Designing a nanobody against a thiosulfate sulfurtransferase-like domain, round by round

The target is thiosulfate sulfurtransferase like domain containing 1, from Leporidae (the sequence may be one domain of it): MAGGARAPSSAPTVSLPELRSLLAAGRARLFDVRSREEAAAGTIPGALNIPVSELESALQMEPAAFQARYSAQKPTLEEENLVFFCQMGRRGSQAAQLARKLGYTGARNYAGAYREWLEQQG
The binder is a nanobody of 122 residues, and the starting design reads: EVQLQASGGGLVQAGGSLRLSCAASGSDDDDFVMAWYRQSPGKERELVAKSTYGRTTYADSVKGRFTISNDAAKNTVDLQMNSLKPEDTAVYYCNAEVVTFRGGRLYGYEVWGQGTQVTVSS

Backbone model:
């Protein structure tokens, strides 16, 4: 069959149940790629805010520079559960694709995003 | 404000294929989800396929034949239409549900692209 393979057009995703499990086990790092204004108004507990517009720069920094700028350890290429999210899924998909292009093969999009999180957690 | 431009329609014989594409333009700060609708003469506009960057919904009449896909880097949504039938003849419209964050609040609006004619001859 395989009438012609299509290039992947979106990043792998994680569901809310899986995200909850990963967070409960301490096995995921969560990145809010919305604007700083959005994140300041509320985010998923434990998320590091890196707006999608600066994500490429952030992931290309030396680890010490990343630590200085974001007050967090830069993720390593081997980390398995790097989860990106935004408000409705678009910017999170963009972020996960970018991270994977840079070698972060554990990057995934929480496609339900902050809208789903609020609807089901709040 | 987000704007939509659709392309890819045309005339095709039954059993053939077409690919529709819709490109969104606007602020990178906005988040949105995109869908394809269609309208045949004398009928109501109906949802064909909707994508939320990892979740898809299809009208029953197109399941297994049509595939919606996103490209977050290009801000496009495509509809691959295979095994076309005369009943698929319609004007196809892309749609976006957009959210914007301003002044500490979310607000939303809907945008429609211009229709593109698909005609399937028997």
């Amino acid at each position: 069959m395989a009438g012609g393979a299509r290039a992947p057009s979106s990043a792998p995703t994680v569901s809310l149940p899986e995200l909850r499990s990963l967070l409960a086990a301490g096995r995921a790092r969560l990145f809010d790629v919305r604007s700083r204004e959005e994140a300041a108004a509320g985010t998923i507990p434990g998320a590091l805010n890196i707006p999608v517009s600066e994500l490429e720069s952030a992931l290309q920094m030396e680890p010490a520079a990343f630590q200085a700028r974001y007050s967090a350890q830069k993720p390593t290429l081997e980390e398995e559960n790097l989860v990106f999210f935004c408000q409705m899924g678009r910017r999170g998909s963009q972020a996960a694709q970018l991270a994977r292009k840079l070698g972060y093969t554990g990057a995934r999009n929480y496609a339900g995003a902050y809208r789903e999180w609020l609807e089901q957690q709040g | 404000e987000v704007q939509l431009q659709a392309s890819g329609g045309g005339l095709v014989q039954a059993g053939g294929s077409l690919r529709l594409s819709c490109a969104a333009s606007g602020s990178d700060d906005d988040d949105f989800v995109m869908a394809w609708y269609r309208q045949s003469p004398g009928k109501e506009r109906e949802l064909v396929a909707k994508s939320t960057y990892g979740r898809t919904t299809y009208a029953d009449s197109v399941k297994g034949r049509f595939t919606i896909s996103n490209d977050a880097a290009k801000n496009t949504v495509d509809l691959q239409m295979n095994s076309l039938k005369p009943e698929d003849t319609a004007v196809y419209y892309c749609n976006a549900e957009v959210v914007t964050f301003r002044g500490g609040r979310l607000y939303g609006y809907e945008v429609w692209g211009q229709g593109t004619q698909v005609t399937v001859s028997s």

Every structure and every effect on binding described here was computed by a structure prediction model, not measured. Residues are numbered sequentially along each chain.

The site on the target is mixed in character. R90 and R91 give it strong positive charge, with Q87, M88 and G89 just before them. Another part of the site offers E37, E38 and A41. In the starting design, the CDR1 residue D31 formed a salt bridge with target R91 and hydrogen bonds to the backbone of Q87, M88 and R90. Its neighbor F32 lay against R90. In CDR2, Y53 rested on G89, R90 and S93. In CDR3, V99 touched Q87 and M88, L106 touched Q87, and F101 covered E37, E38 and A41. Each round changed one or two binder residues in the current lead.

The first round paired two CDR1 substitutions, D31Y and F32V. Incorporating them was predicted to reduce affinity sharply, so the starting design stayed in the lead. D31 had held R91 by charge and F32 had lain against R90. The model could not place either new side chain reliably. Loss of the negative charge beside arginines probably contributed, though the two effects can't be separated.

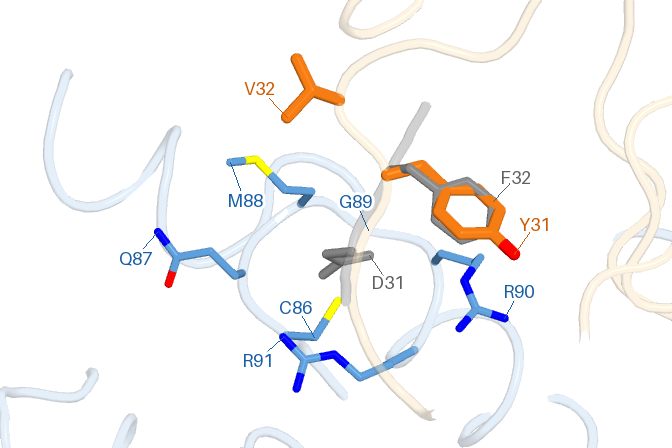
Binder substitutions D31Y and F32V near target residues Q87, M88, R90 and R91, with old side chains gray, new ones orange and target residues blue. Each close-up shows one of several predicted models, with close polar atoms joined by dashes; some don't hold up in repeat predictions, and the text doesn't count them.

Round two combined F32L in CDR1 with F101N in CDR3. The model expected this binder to be much looser than the current lead, which was kept. Both positions gave up an aromatic ring: F32 from R90, and F101 from E37, E38 and A41. Neither replacement had a dependable predicted position. Small, polar asparagine probably fills the F101 contact poorly, but the leucine may share the blame.

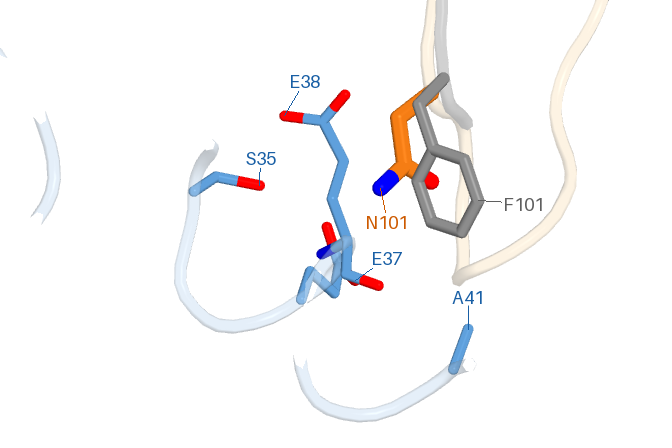
The F101N substitution in the binder, with target residues E37, E38 and A41.

Round three brought D28T in CDR1 and V99F in CDR3. These were predicted to leave the binder's hold on the target about as it was, and the lead did not change. T28 kept the hydrogen bond from its backbone to R90, which fits a contact that doesn't depend on the side chain. F99 still met M88 but no longer Q87, so its larger ring brought no clear gain.

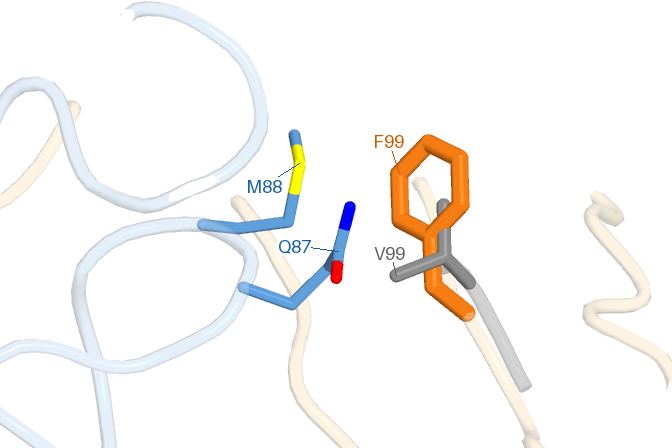
The V99F substitution in the binder, beside target residues Q87 and M88.

Round four joined D31F in CDR1 to Y53R in CDR2. The result was likely a much poorer binder than the current lead, by the model's estimate, and was dropped. D31 lost its charge, while Y53, which had rested on G89, R90 and S93, became an arginine. Adding positive charge near R90 is probably unfavorable, as is removing negative charge, but the pose was too uncertain to apportion the damage.

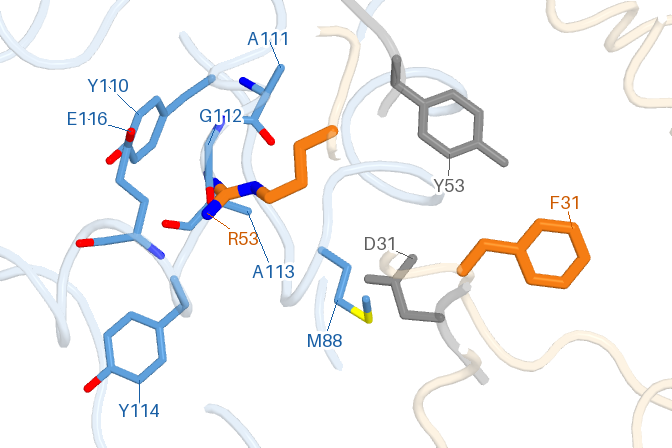
D31F and Y53R laid onto the earlier design's pose, with target residues including M88, A111 and E116.

Round five tested D29L in CDR1 with V99L in CDR3. Taken together, they were predicted to bind the target less tightly than the current lead, which stayed. L29 gained a backbone hydrogen bond to R90, and L99 kept V99's contacts with Q87 and M88. D31, however, no longer lay against R91. Trading an acid for a greasy side chain near arginines may have hurt, although the pairing leaves that open.

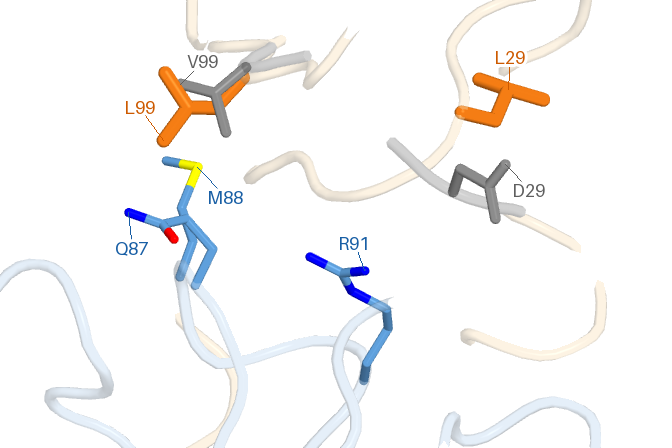
D29L and V99L in the binder, near target residues Q87, M88 and R91.

Round six put D30N in CDR1 alongside L106F in CDR3. Applied to this binder, the pair was predicted to be detrimental to binding, and the lead held. N30 kept the backbone hydrogen bond to R90, and F106 added contact with E38 to the one L106 had with Q87. The contacts alone don't explain the loss; D30N also removed a negative charge, which may matter near R90.

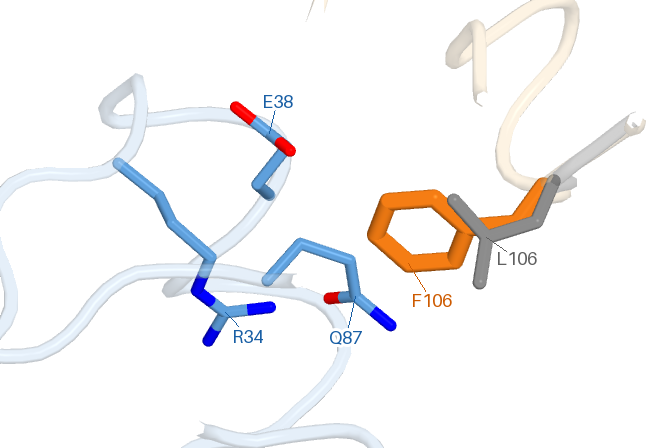
The L106F substitution in the binder, with target residues E38 and Q87.

Round seven changed two neighboring CDR3 glycines, with G103S and G104K. Incorporating both was predicted not to alter affinity noticeably, so the lead was unchanged. The glycines had only skirted E37, and neither replacement made a lasting contact with the target. Even K104, whose charge is opposite to that of E37, formed no steady link, which is consistent with the flat result.

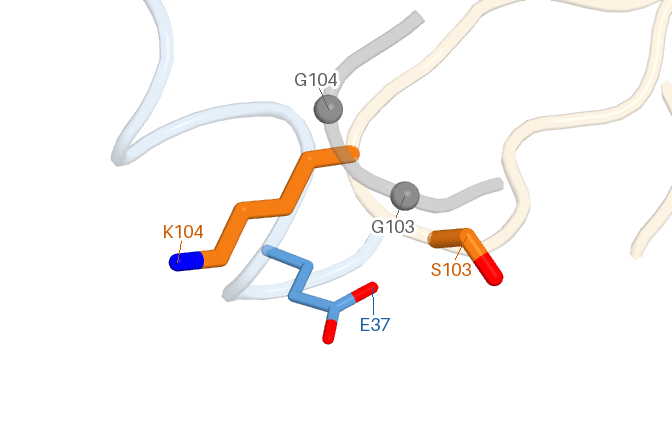
G103S and G104K in the binder, near target residue E37.

Round eight paired R55Y in CDR2 with F101H in CDR3. The model judged the variant likely looser than the current lead, and it was set aside. R55 had formed a salt bridge with E116, which uncharged tyrosine cannot replace. H101 still touched E37 and E38 but lost A41, perhaps because its ring is smaller and more polar. Either change could account for the drop.

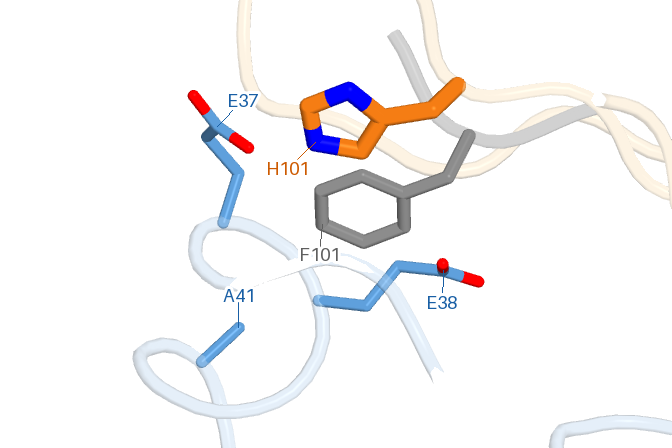
The F101H substitution in the binder, with target residues E37, E38 and A41.

Round nine made a single CDR1 substitution, F32W. It was predicted to leave the binder's hold on the target tighter, and W32 was carried forward in the new lead. Like F32, W32 lay against R90, and its larger aromatic surface probably suits the arginine's long side chain. Next to it, D31 now also formed a salt bridge with R90, bonded to the backbone of R91 and touched C86.

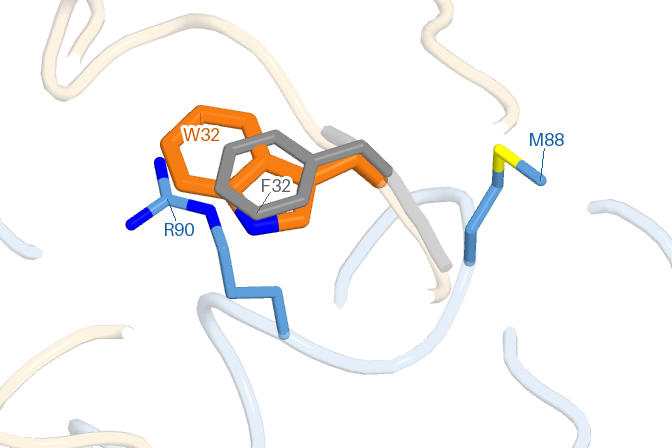
The F32W substitution in the binder, beside target residues M88 and R90.

Round ten, built on the W32 lead, combined D31F in CDR1 with G54S in CDR2. This was likely a far poorer binder than the current lead, according to the model, and W32 went on without them. D31 was by then bridging both R90 and R91, which phenylalanine's uncharged ring cannot do. G54 had only brushed T13. The lost charge is the likelier cause, but the model gave no reliable pose to confirm it.

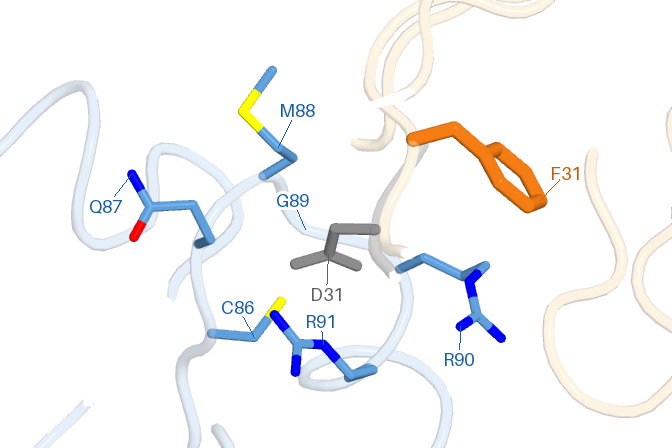
The D31F substitution in the binder, near target residues Q87, M88, R90 and R91.

Round eleven tried T52L alone, in CDR2. Taken alone, this variant was predicted to bind about as tightly as the current lead, which remained in place. Both T52 and L52 sat at the margin, just grazing A111. A framework hydrogen bond from A72's backbone to Q94 disappeared without a visible predicted cost.

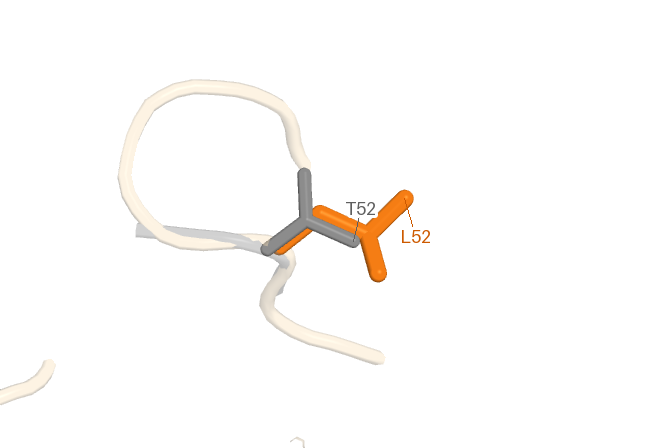
The T52L substitution in the binder, with no target residue close enough to be drawn.

Round twelve set D31Y in CDR1 beside Y53G in CDR2. Applied to this binder, the two were predicted to be strongly detrimental to binding, and the lead stood. Tyrosine brings a ring and a hydroxyl but not aspartate's charge, and glycine leaves nothing of Y53's side chain to cover G89, R90 and S93. Both losses plausibly count; the variant had no trustworthy pose to divide them.

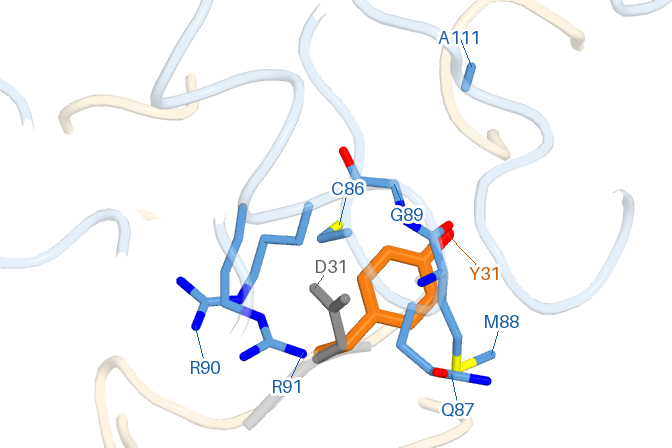
The D31Y substitution laid onto the earlier design's pose, with target residues including Q87, M88, R90 and R91.

Round thirteen paired W32Y in CDR1 with E97F in CDR3. Incorporating them was predicted to reduce affinity, so W32 and E97 were retained. Y32 still lay against R90 and F97 still touched M88. But E97 had also formed a salt bridge with R115, which phenylalanine cannot make, and D31 lost its salt bridge with R90. Lost charge pairing is a reasonable explanation, with W32Y's share unknown.

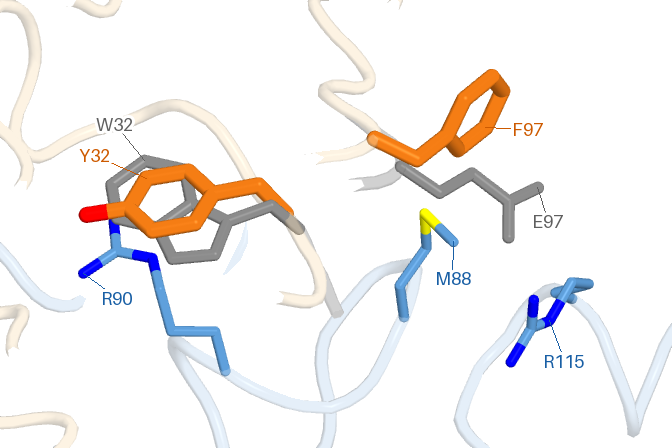
W32Y and E97F in the binder, near target residues M88, R90 and R115.

Round fourteen made one CDR1 substitution, D30L. The model rated it likely looser than the current lead, and D30 was kept. L30 preserved the backbone hydrogen bond to R90, yet D31 lost its salt bridge with that arginine. Since this change was made alone, the predicted loss belongs to it, and the missing negative charge is a likely reason.

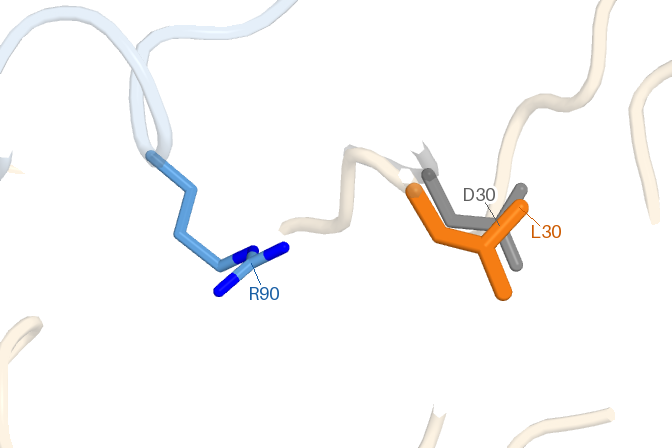
The D30L substitution in the binder, beside target residue R90.

Round fifteen tested L106F by itself, in CDR3. It was predicted to leave the binder's hold on the target looser than the current lead's, and L106 stayed. F106 touched E38 as well as Q87, but V99 lost its contact with Q87. The bulkier ring may have disturbed its surroundings more than it helped.

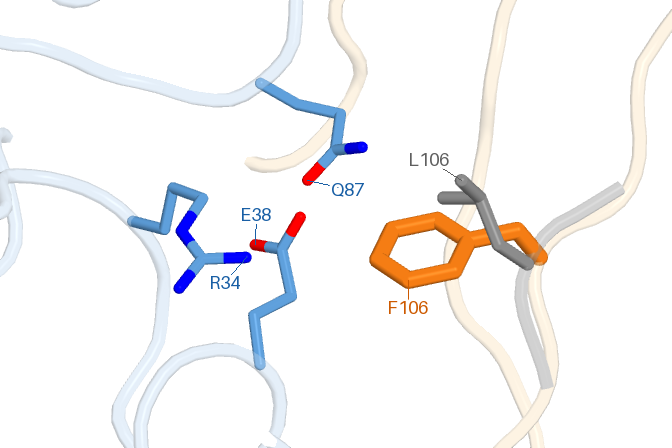
The L106F substitution in the binder, with target residues E38 and Q87.

Round sixteen combined two CDR3 substitutions, V99A and G108Y. Together they made what was likely a better binder than the current lead, by prediction, and both were carried forward. The smaller A99 kept M88 but gave up Q87. Y108, where glycine had made no steady contact, formed a hydrogen bond with Q87 and lay against M88 and R115. That new contact is the likelier source of the gain, though neither change was tested alone.

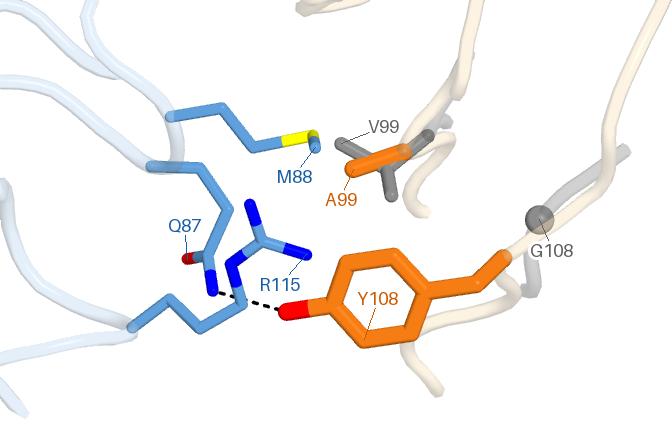
V99A and G108Y in the binder, near target residues Q87, M88 and R115.

That was the last round, and its lead is the overall best: the starting design plus F32W, V99A and G108Y. It is predicted to bind far better than the start, with a confidently modelled interface. The final sequence is: EVQLQASGGGLVQAGGSLRLSCAASGSDDDDWVMAWYRQSPGKERELVAKSTYGRTTYADSVKGRFTISNDAAKNTVDLQMNSLKPEDTAVYYCNAEVATFRGGRLYYYEVWGQGTQVTVSS

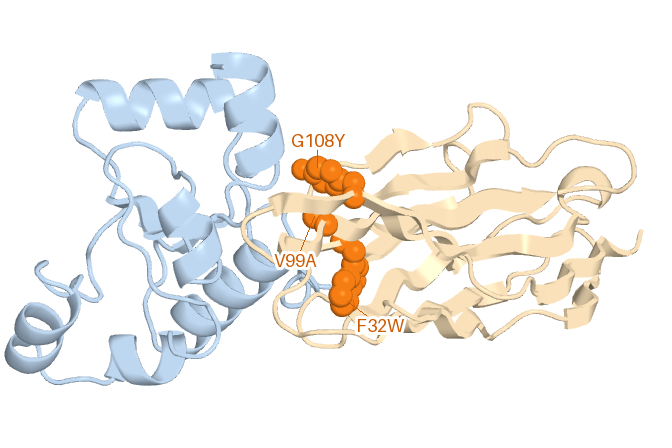
The whole final complex, with the target pale blue, the binder pale orange and the changed side chains as orange spheres.

What the predictions favor at this target is, first, negative charge facing R90 and R91. D31 carries most of that contact, and every variant that replaced it with an aromatic residue fared much worse, though always alongside another change. D30 is best left acidic, since leucine there cost predicted affinity on its own. Position 32 wants a large aromatic side chain against R90: tryptophan beat phenylalanine directly, while valine, leucine and tyrosine appeared only in losing pairs. Y53 also looks worth keeping, with the same caution about pairing.

In CDR3, E97 can pair with R115, F101 suits the patch of E37, E38 and A41, and L106 is better than phenylalanine beside Q87. Position 99 tolerates a small side chain next to M88, and a tyrosine at 108 can reach Q87, M88 and R115. The things to avoid are uncharged replacements for the acids facing the arginines, added positive charge near R90, and polar substitutes for F101. Changes at the margin, such as those at positions 52, 103 and 104, promise little either way.